# A minibinder against Immunity protein 22

The target was Immunity protein 22 from Flavobacteriaceae.

Target sequence: MDYLDKIFLWLGKTNKSQKQFDEYFELDYSEDIDNRKICGFCKDIGKKWYDEDFIGYLRFNEEMTVQTILEQVPISQDDIDKVLDKCKELKIEFVNSVYWYSGEIETPSFSKKYNDLSYIGEYNLD

Starting binder: MRRLLLEEALANGGTLTIIEMETERGRRVYYVRIEAPRYMQNMRVGERLFAKALPRILRLVRELAQ

A model of the two together, with the target as the first chain:
């Protein structure tokens, strides 16, 4: 199955260490299927598993503008202004982290925090 | 399984590192690190998205080399 048309996008600021930030996405491949840990991302999307082929995440040691961090996201250039407008609405100006997922999920909440970040919307993949 | 694909010194004194990893299910995941005196970026991206991420990484590296 190929979900490469759209991405769900999250961005914001976190004080988590790199290790803590990454652990949110960490899948448990242990042989004891019944006792596998369910990672934070899986819990937040209501699933026991997500497709690692379609995730990307990025953590910086410094803050930057939303426009700057979007340079590293595989989002269509036509959607950049839409993201900037949404971030202005959400009062998000300076960020240090971003992630995107192109797998099929139910629409995330704009009022919930995901790995300390805010859900921004669904956009066209570049 | 881990395989170092690239480790390159940058003109600004930093380092670009790209590591390919294979999950137990045979999926490829890429770790990309750019490390410089006042800048550090850590990216982890799945195989299907890596082709789209790489040009952005290379553009950033060229800009940092300026």
């Amino acid at each position: 199955m190929d979900y490469l048309d759209k991405i769900f996008l999250w961005l914001g600021k976190t004080n988590k260490s790199q290790k803590q930030f990454d652990e949110y996405f960490e899948l448990d491949y242990s042989e004891d299927i019944d006792n596998r840990k369910i990672c934070g991302f899986c819990k937040d999307i209501g699933k026991k598993w997500y497709d690692e082929d379609f995730i990307g995440y990025l953590r910086f040691n410094e803050e930057m503008t939303v426009q700057t961090i979007l340079e590293q996201v595989p989002i269509s250039q036509d959607d950049i202004d839409k993201v900037l407008d949404k971030c202005k609405e959400l009062k998000i100006e300076f960020v240090n982290s971003v992630y995107w997922y192109s797998g099929e999920i139910e629409t995330p909440s704009f009022s919930k925090k995901y790995n300390d970040l805010s859900y921004i919307g669904e956009y066209n993949l570049d | 399984m881990r395989r170092l694909l690239l480790e390159e010194a940058l003109a600004n004194g930093g380092t670009l590192t790209i590591i390919e990893m294979e999950t137990e299910r045979g999926r490829r995941v890429y770790y990309v690190r750019i490390e410089a005196p006042r800048y550090m970026q850590n990216m982890r991206v799945g195989e299907r998205l890596f082709a789209k991420a790489l040009p952005r990484i290379l553009r950033l590296v060229r800009e940092l080399a300026q």

All structures here were modeled, so every effect on binding is a prediction rather than a measurement.

## The binder's helix

The first swap, L60R in the binder's helix, gave a better predicted binder than the starting design. Arginine lay against target Q72, as leucine had. Elsewhere, binder R56 gained a hydrogen bond to the backbone of target I75, and binder Y39 met target E62. A positive side chain may have suited a polar surface that included target E71, although no salt bridge to it appeared. This variant became the current lead.

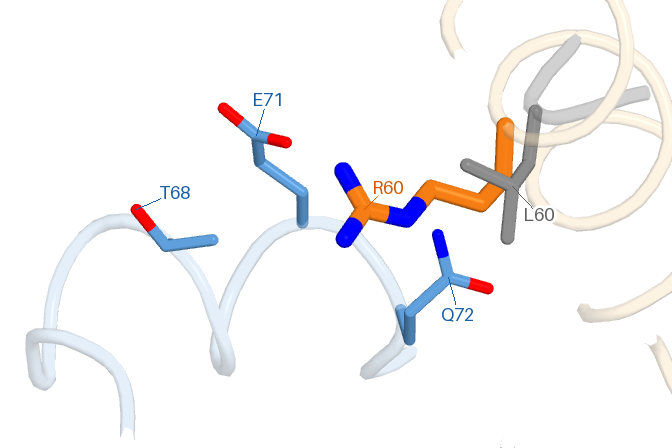
L60R beside target T68, E71 and Q72, with the old side chain in gray, the new one in orange and target residues in blue. Throughout, dashed lines are the polar contacts of just the one model drawn; the text counts only contacts that most of the models share.

One turn back along the helix, R56M was computed to be unfavorable. Arginine had stretched along target residues E71 to P74, hydrogen-bonded to the backbone of target V73 and I75, and formed a salt bridge with target D126. Methionine touched only target Q72. It has neither a charge nor a side-chain hydrogen-bond donor, which probably explained the loss, and R56 stayed.

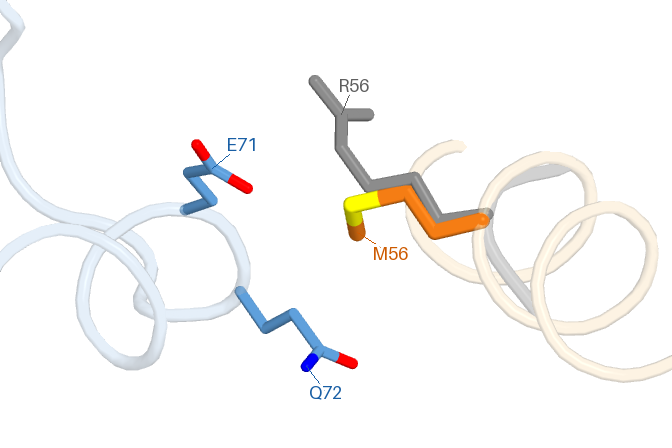
R56M near target E71 and Q72, with the old binder laid onto the new pose.

L49I, near the start of the helix, left predicted binding essentially unchanged. Leucine had rested against target F54, I55 and L125, whereas isoleucine reached target F54 and W100. One set of hydrophobic contacts apparently served about as well as the other, and the current lead kept leucine.

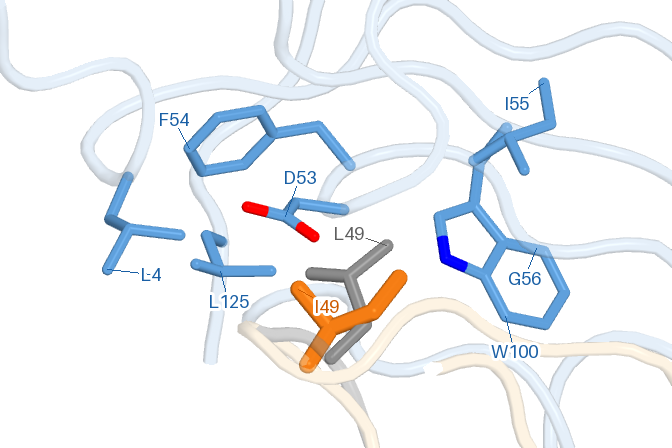
L49I among target F54, I55, W100 and L125.

## The paired strands

G46E, at the end of the binder strand that paired with the target, was computed to be strongly unfavorable. Glycine had shared a backbone hydrogen bond with target I55, but the variant could not be placed reliably on the target. Repulsion from nearby target D51, E52 and D53 was a plausible cause. The swap was dropped.

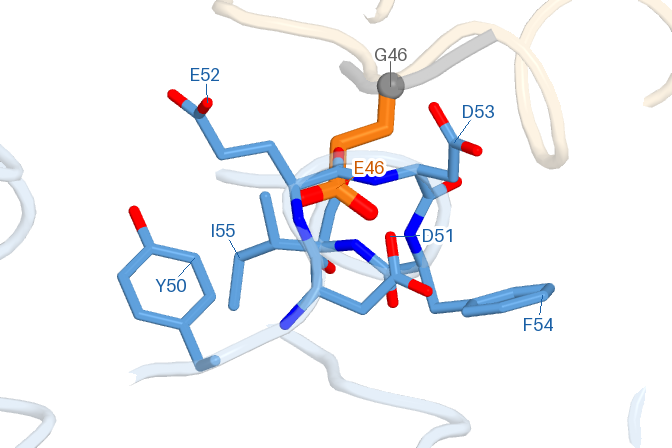
G46E near target D51, E52, D53 and I55, with the variant laid onto the earlier design's pose.

In the middle of that strand, N42D produced a better predicted binder. Aspartate preserved the backbone pairing with target R59 and still touched target Q18, though without asparagine's hydrogen bond to it. Salt bridges appeared between binder R44 and target D22, and between binder R60 and target E71, as R60 left target Q72. The gain may have come from these shifts or from placing a negative charge near target R59. D42 was carried forward.

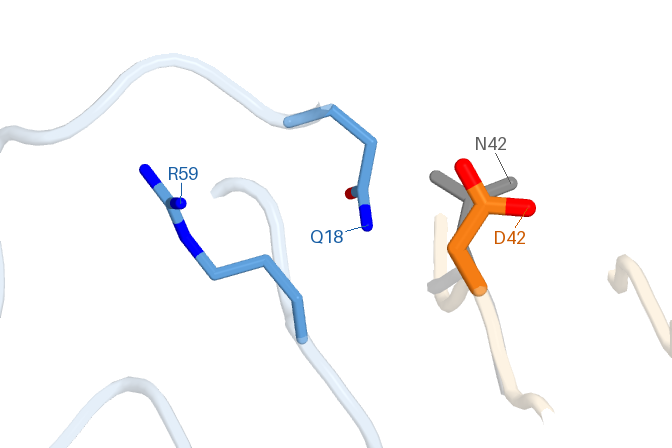
N42D beside target Q18 and R59.

R44K, two residues along, made a poorer predicted binder. Lysine maintained the backbone pairing and packing with target Y57 but lost the salt bridge to target D22, while binder R27 gained one with target D51. Positive charge alone seemed insufficient, perhaps because arginine's longer side chain and broad guanidinium group offer more ways to reach a partner. Arginine was retained.

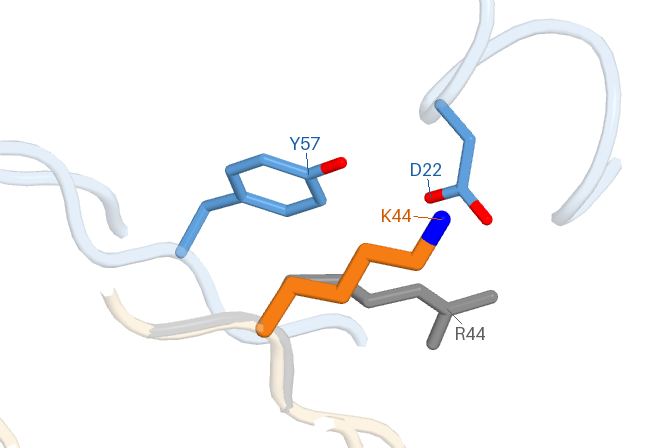
R44K beside target D22 and Y57.

The double swap M40L/G46P, at opposite ends of the strand, was computed to be favorable. Leucine reproduced methionine's packing and backbone hydrogen bonds with target N61. Proline, which has no backbone NH, gave up glycine's hydrogen bond and instead settled against target D53 and I55. Binder R44 exchanged its salt bridge for hydrogen bonds to the backbone of target E52 and I55, and binder R25 paired with target D51. Proline may have stiffened the junction between strand and helix, but neither swap was tested alone, so the credit could not be divided. Both entered the current lead.

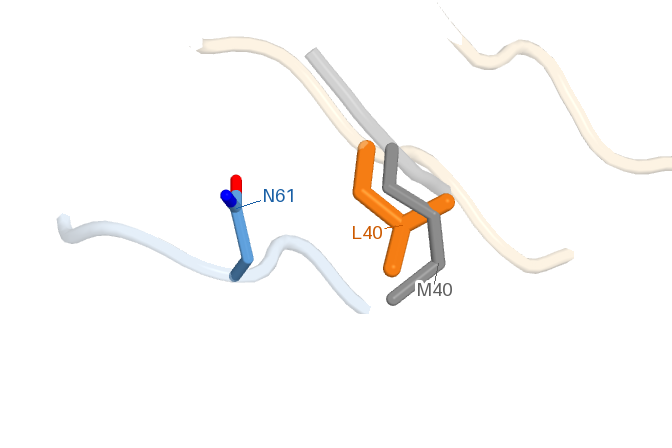
M40L beside target N61.

With M43Y, the design became a much poorer predicted binder. Methionine had extended from the strand onto target L58, and with tyrosine no dependable bound arrangement emerged. A rigid aromatic ring may have been too bulky for a space that a flexible chain could fit. M43 remained.

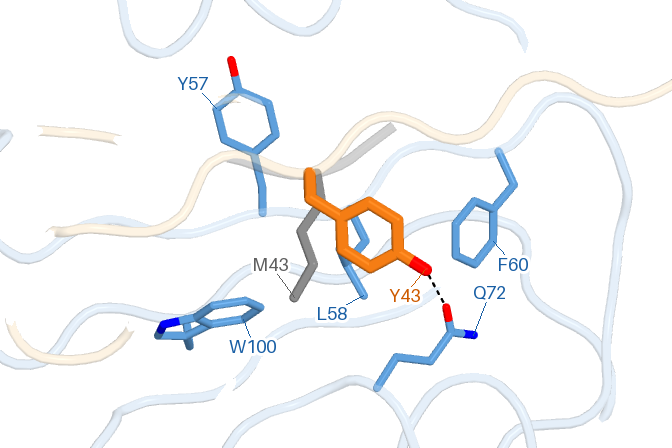
M43Y among target L58, F60, Q72 and W100.

Y39H, at the beginning of the strand, was favorable in the calculations. Tyrosine had touched target F60 and M64, and the smaller histidine ring kept only the F60 contact. Binder M43 gained contact with target Q72, while binder Q41 and R56 lost some of their contacts around target Q72 and V73. These changes did not clearly explain the improvement. The variant became the current lead.

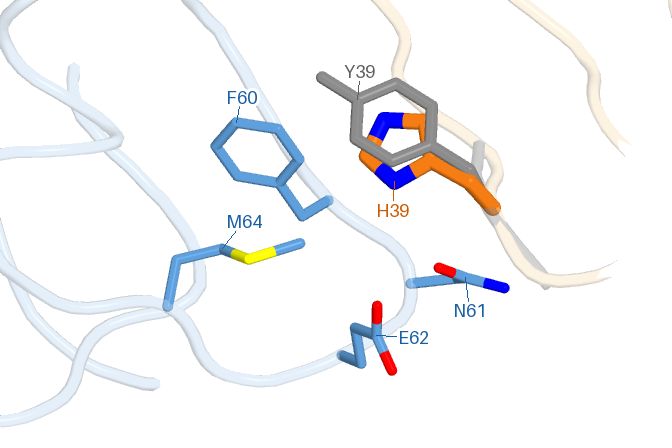
Y39H near target F60, E62 and M64.

Q41M, two positions further into the strand, was computed to be highly unfavorable. Methionine covered target L58 and F60 as glutamine had, but could not replace its hydrogen bond to target Q72. Binder H39 also moved from target F60 to E62, and binder R56 lost its bond to the backbone of target V73. Glutamine's amide seemed to contribute something that nonpolar packing could not, and it was kept.

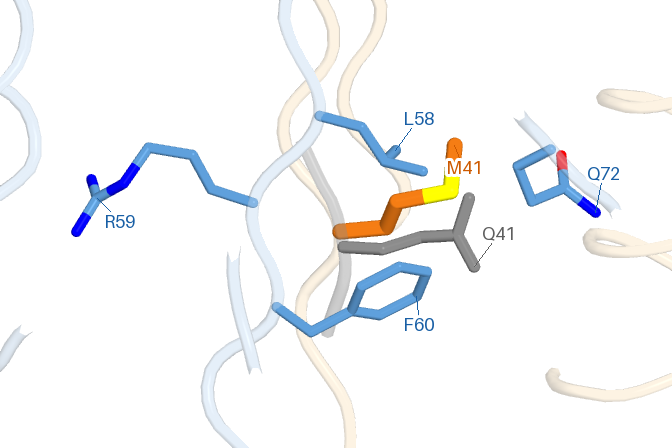
Q41M among target L58, F60 and Q72.

Combining the strand swaps H39K/D42Y gave a far poorer predicted binder. Histidine had leaned on target F60 and aspartate had paired through its backbone with target R59, but the variant's position on the target was too uncertain to assign contacts. Removing the ring at binder position 39, replacing charge with bulk at 42, or both could have been responsible. Neither swap was adopted.

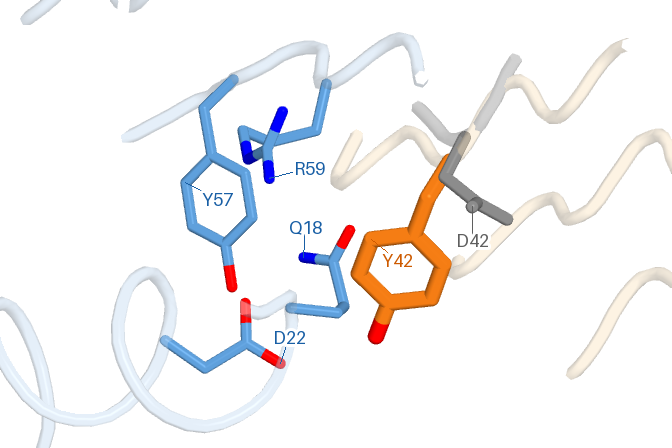
D42Y near target Q18, D22, Y57 and R59.

## The helix face and the neighboring strand

Back on the helix, R56H was computed to be strongly unfavorable. In the current lead, arginine donated hydrogen bonds to the backbone of target E71, V73 and I75 and formed a salt bridge with target D126. The histidine variant yielded no convincing complex. Being shorter and mostly neutral, histidine probably could not span those partners. As with methionine, the result pointed to a need for arginine's combination of reach, charge and donors, and R56 again stayed.

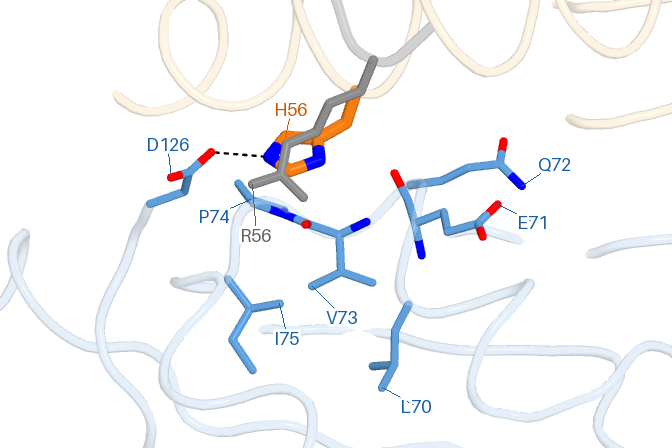
R56H near target E71, V73, I75 and D126.

L49E made a better predicted binder. Leucine had by then been lying against target W100 and L125. Glutamate accepted hydrogen bonds from target Y3 and W100 and touched target Y3 and P74. Its binder neighbor R48 also shifted toward target Y3, leaving target F54 and S102. Tyrosine and tryptophan carry donors on otherwise nonpolar side chains, which may explain why a carboxylate helped where isoleucine had made little difference. E49 joined the current lead.

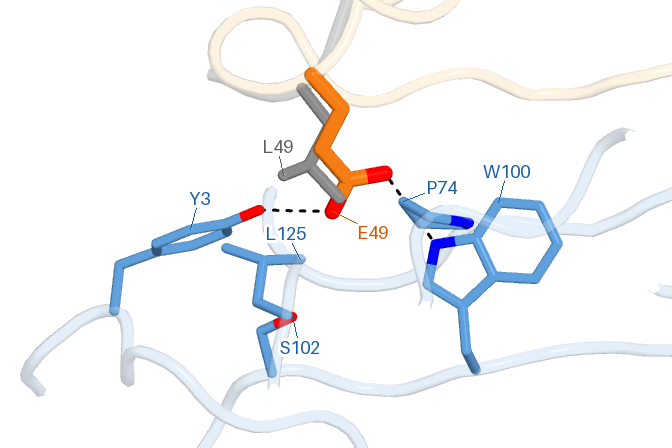
L49E among target Y3, P74, W100 and L125.

On the strand, Q41S was computed to be unfavorable. Serine still touched target F60 but lost both the packing against target L58 and the hydrogen bond to target Q72, presumably because it was too short. A new salt bridge between binder R44 and target E52 did not appear to compensate, and the swap was set aside.

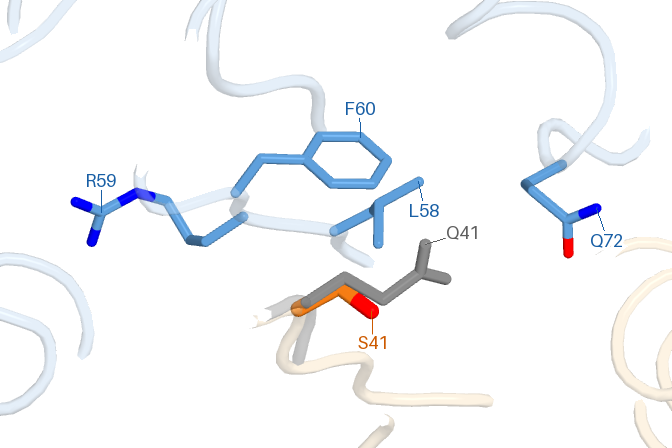
Q41S beside target L58, F60 and Q72.

The M43E variant was a far poorer predicted binder. Where methionine had contacted target L58, glutamate left no trustworthy model of the complex. Burying a charge against leucine would be costly, and together with the tyrosine result this suggested a preference for a flexible, nonpolar side chain. The current lead kept methionine.

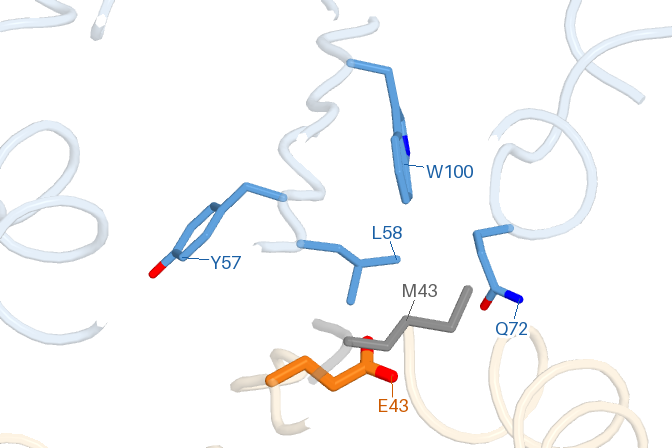
M43E among target Y57, L58, Q72 and W100.

K52Y, on the helix, was also computed to be very unfavorable. Lysine had lain against the target's last residue, D126, and hydrogen-bonded to its backbone, whereas tyrosine found no lasting partner. Binder E49 lost its hold on target Y3 as well. A flexible, positive side chain probably suited this acidic end of the target better, and lysine was retained.

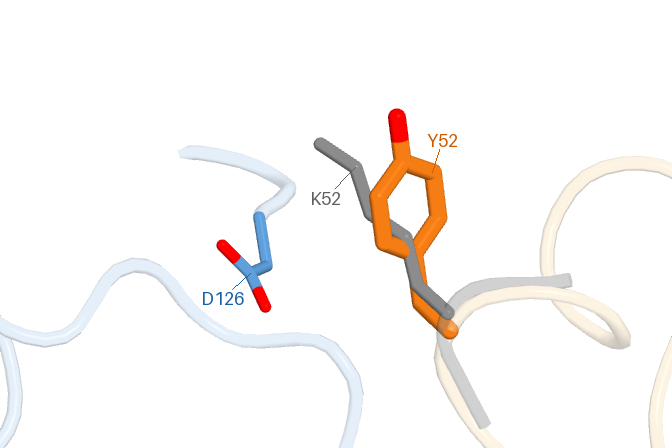
K52Y beside target D126.

## The periphery and the strand

In a binder loop, R25S was computed to be roughly neutral. Arginine's salt bridges with target D51 and D53 gave way to a hydrogen bond from serine to target D53. The bridges may have been worth little, as is common where water competes for charged groups. The current lead was left as it was.

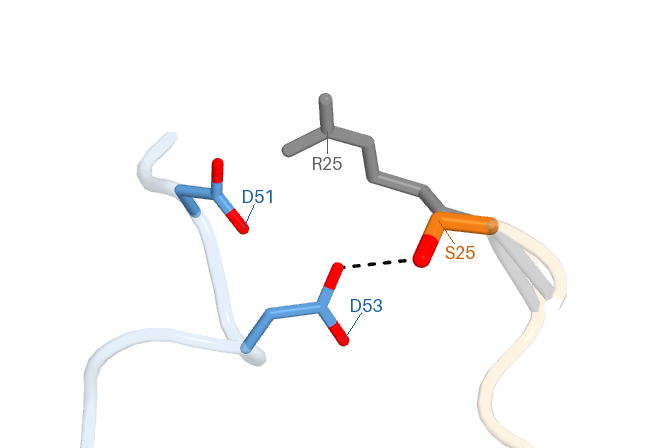
R25S beside target D51 and D53.

At the binder's N-terminus, M1G gave a poorer predicted binder. Neither residue made a persistent contact with the target. Binder R48 and E49 lost their contacts with target Y3 while other packing appeared, but nothing at the swapped position explained the outcome. The swap was not kept.

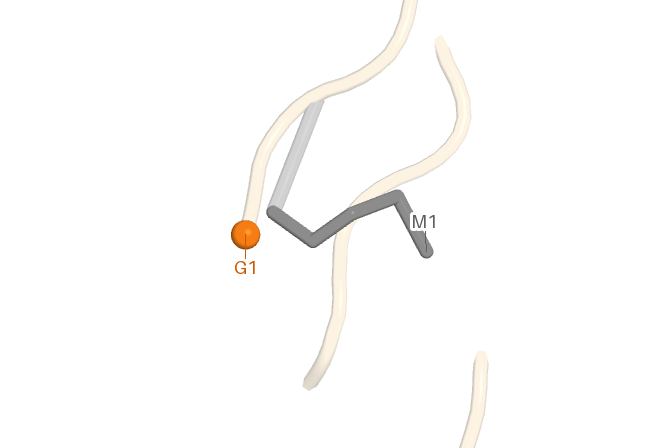
M1G, with no target residue close enough to be drawn.

E20V/Q41S was computed to be strongly unfavorable. Binder position 20, on another strand, did not engage the target with either side chain. Serine at 41 again lost target L58 and Q72, and binder R48 and E49 parted from target Y3. Because the pair fared worse than Q41S alone, E20V probably added a penalty, perhaps through the binder's own structure. Neither swap was carried forward.

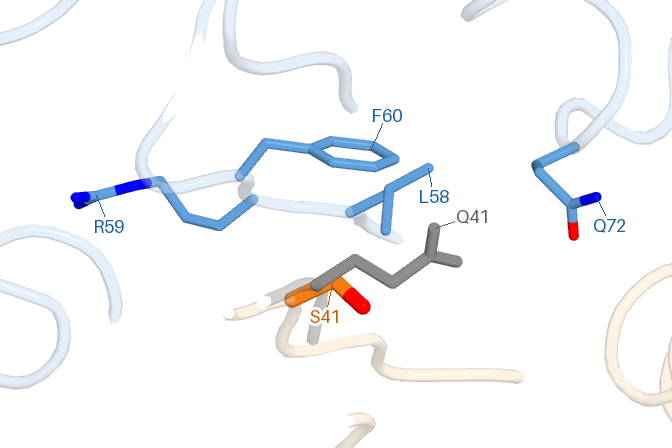
Q41S near target L58, R59, F60 and Q72.

## The whole interface

The best design overall was the lead established by L49E, which carried Y39H/M40L/N42D/G46P/L49E/L60R. It was a far better predicted binder than the starting design, and its interface was modeled with confidence.

Final binder: MRRLLLEEALANGGTLTIIEMETERGRRVYYVRIEAPRHLQDMRVPEREFAKALPRILRRVRELAQ

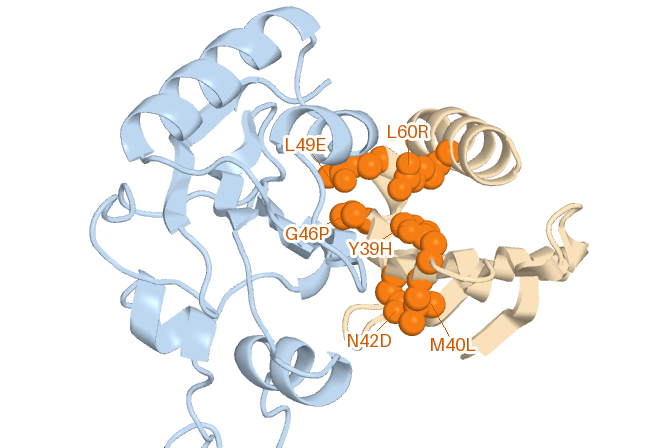
The final complex, with the target in pale blue, the binder in pale orange and the side chains that differ from the start as orange spheres.

The predictions favored a binder strand whose backbone paired with target Y57, R59 and N61 through binder positions 44, 42 and 40. Along it, they preferred glutamine at 41, covering target L58 and F60 while bonding to target Q72, and flexible, nonpolar methionine at 43. In the binder, histidine outperformed tyrosine at 39, aspartate outperformed asparagine at 42, and arginine outperformed lysine at 44. Leucine at 40 and proline at 46 were favored as a pair.

On the binder's helix, the predictions favored long, charged side chains: glutamate at 49 for the donors of target Y3 and W100, lysine at 52 and arginine at 56 for target D126, and arginine at 60 beside target E71 and Q72. The salt bridges of binder R25 appeared dispensable.

They disfavored removing the binder's amide at 41, placing tyrosine or glutamate at 43, putting glutamate at 46 beside the target's acidic stretch, and giving up the positive side chains at 52 or 56. Even swaps outside the contact surface, as at binder position 1, could weaken predicted binding.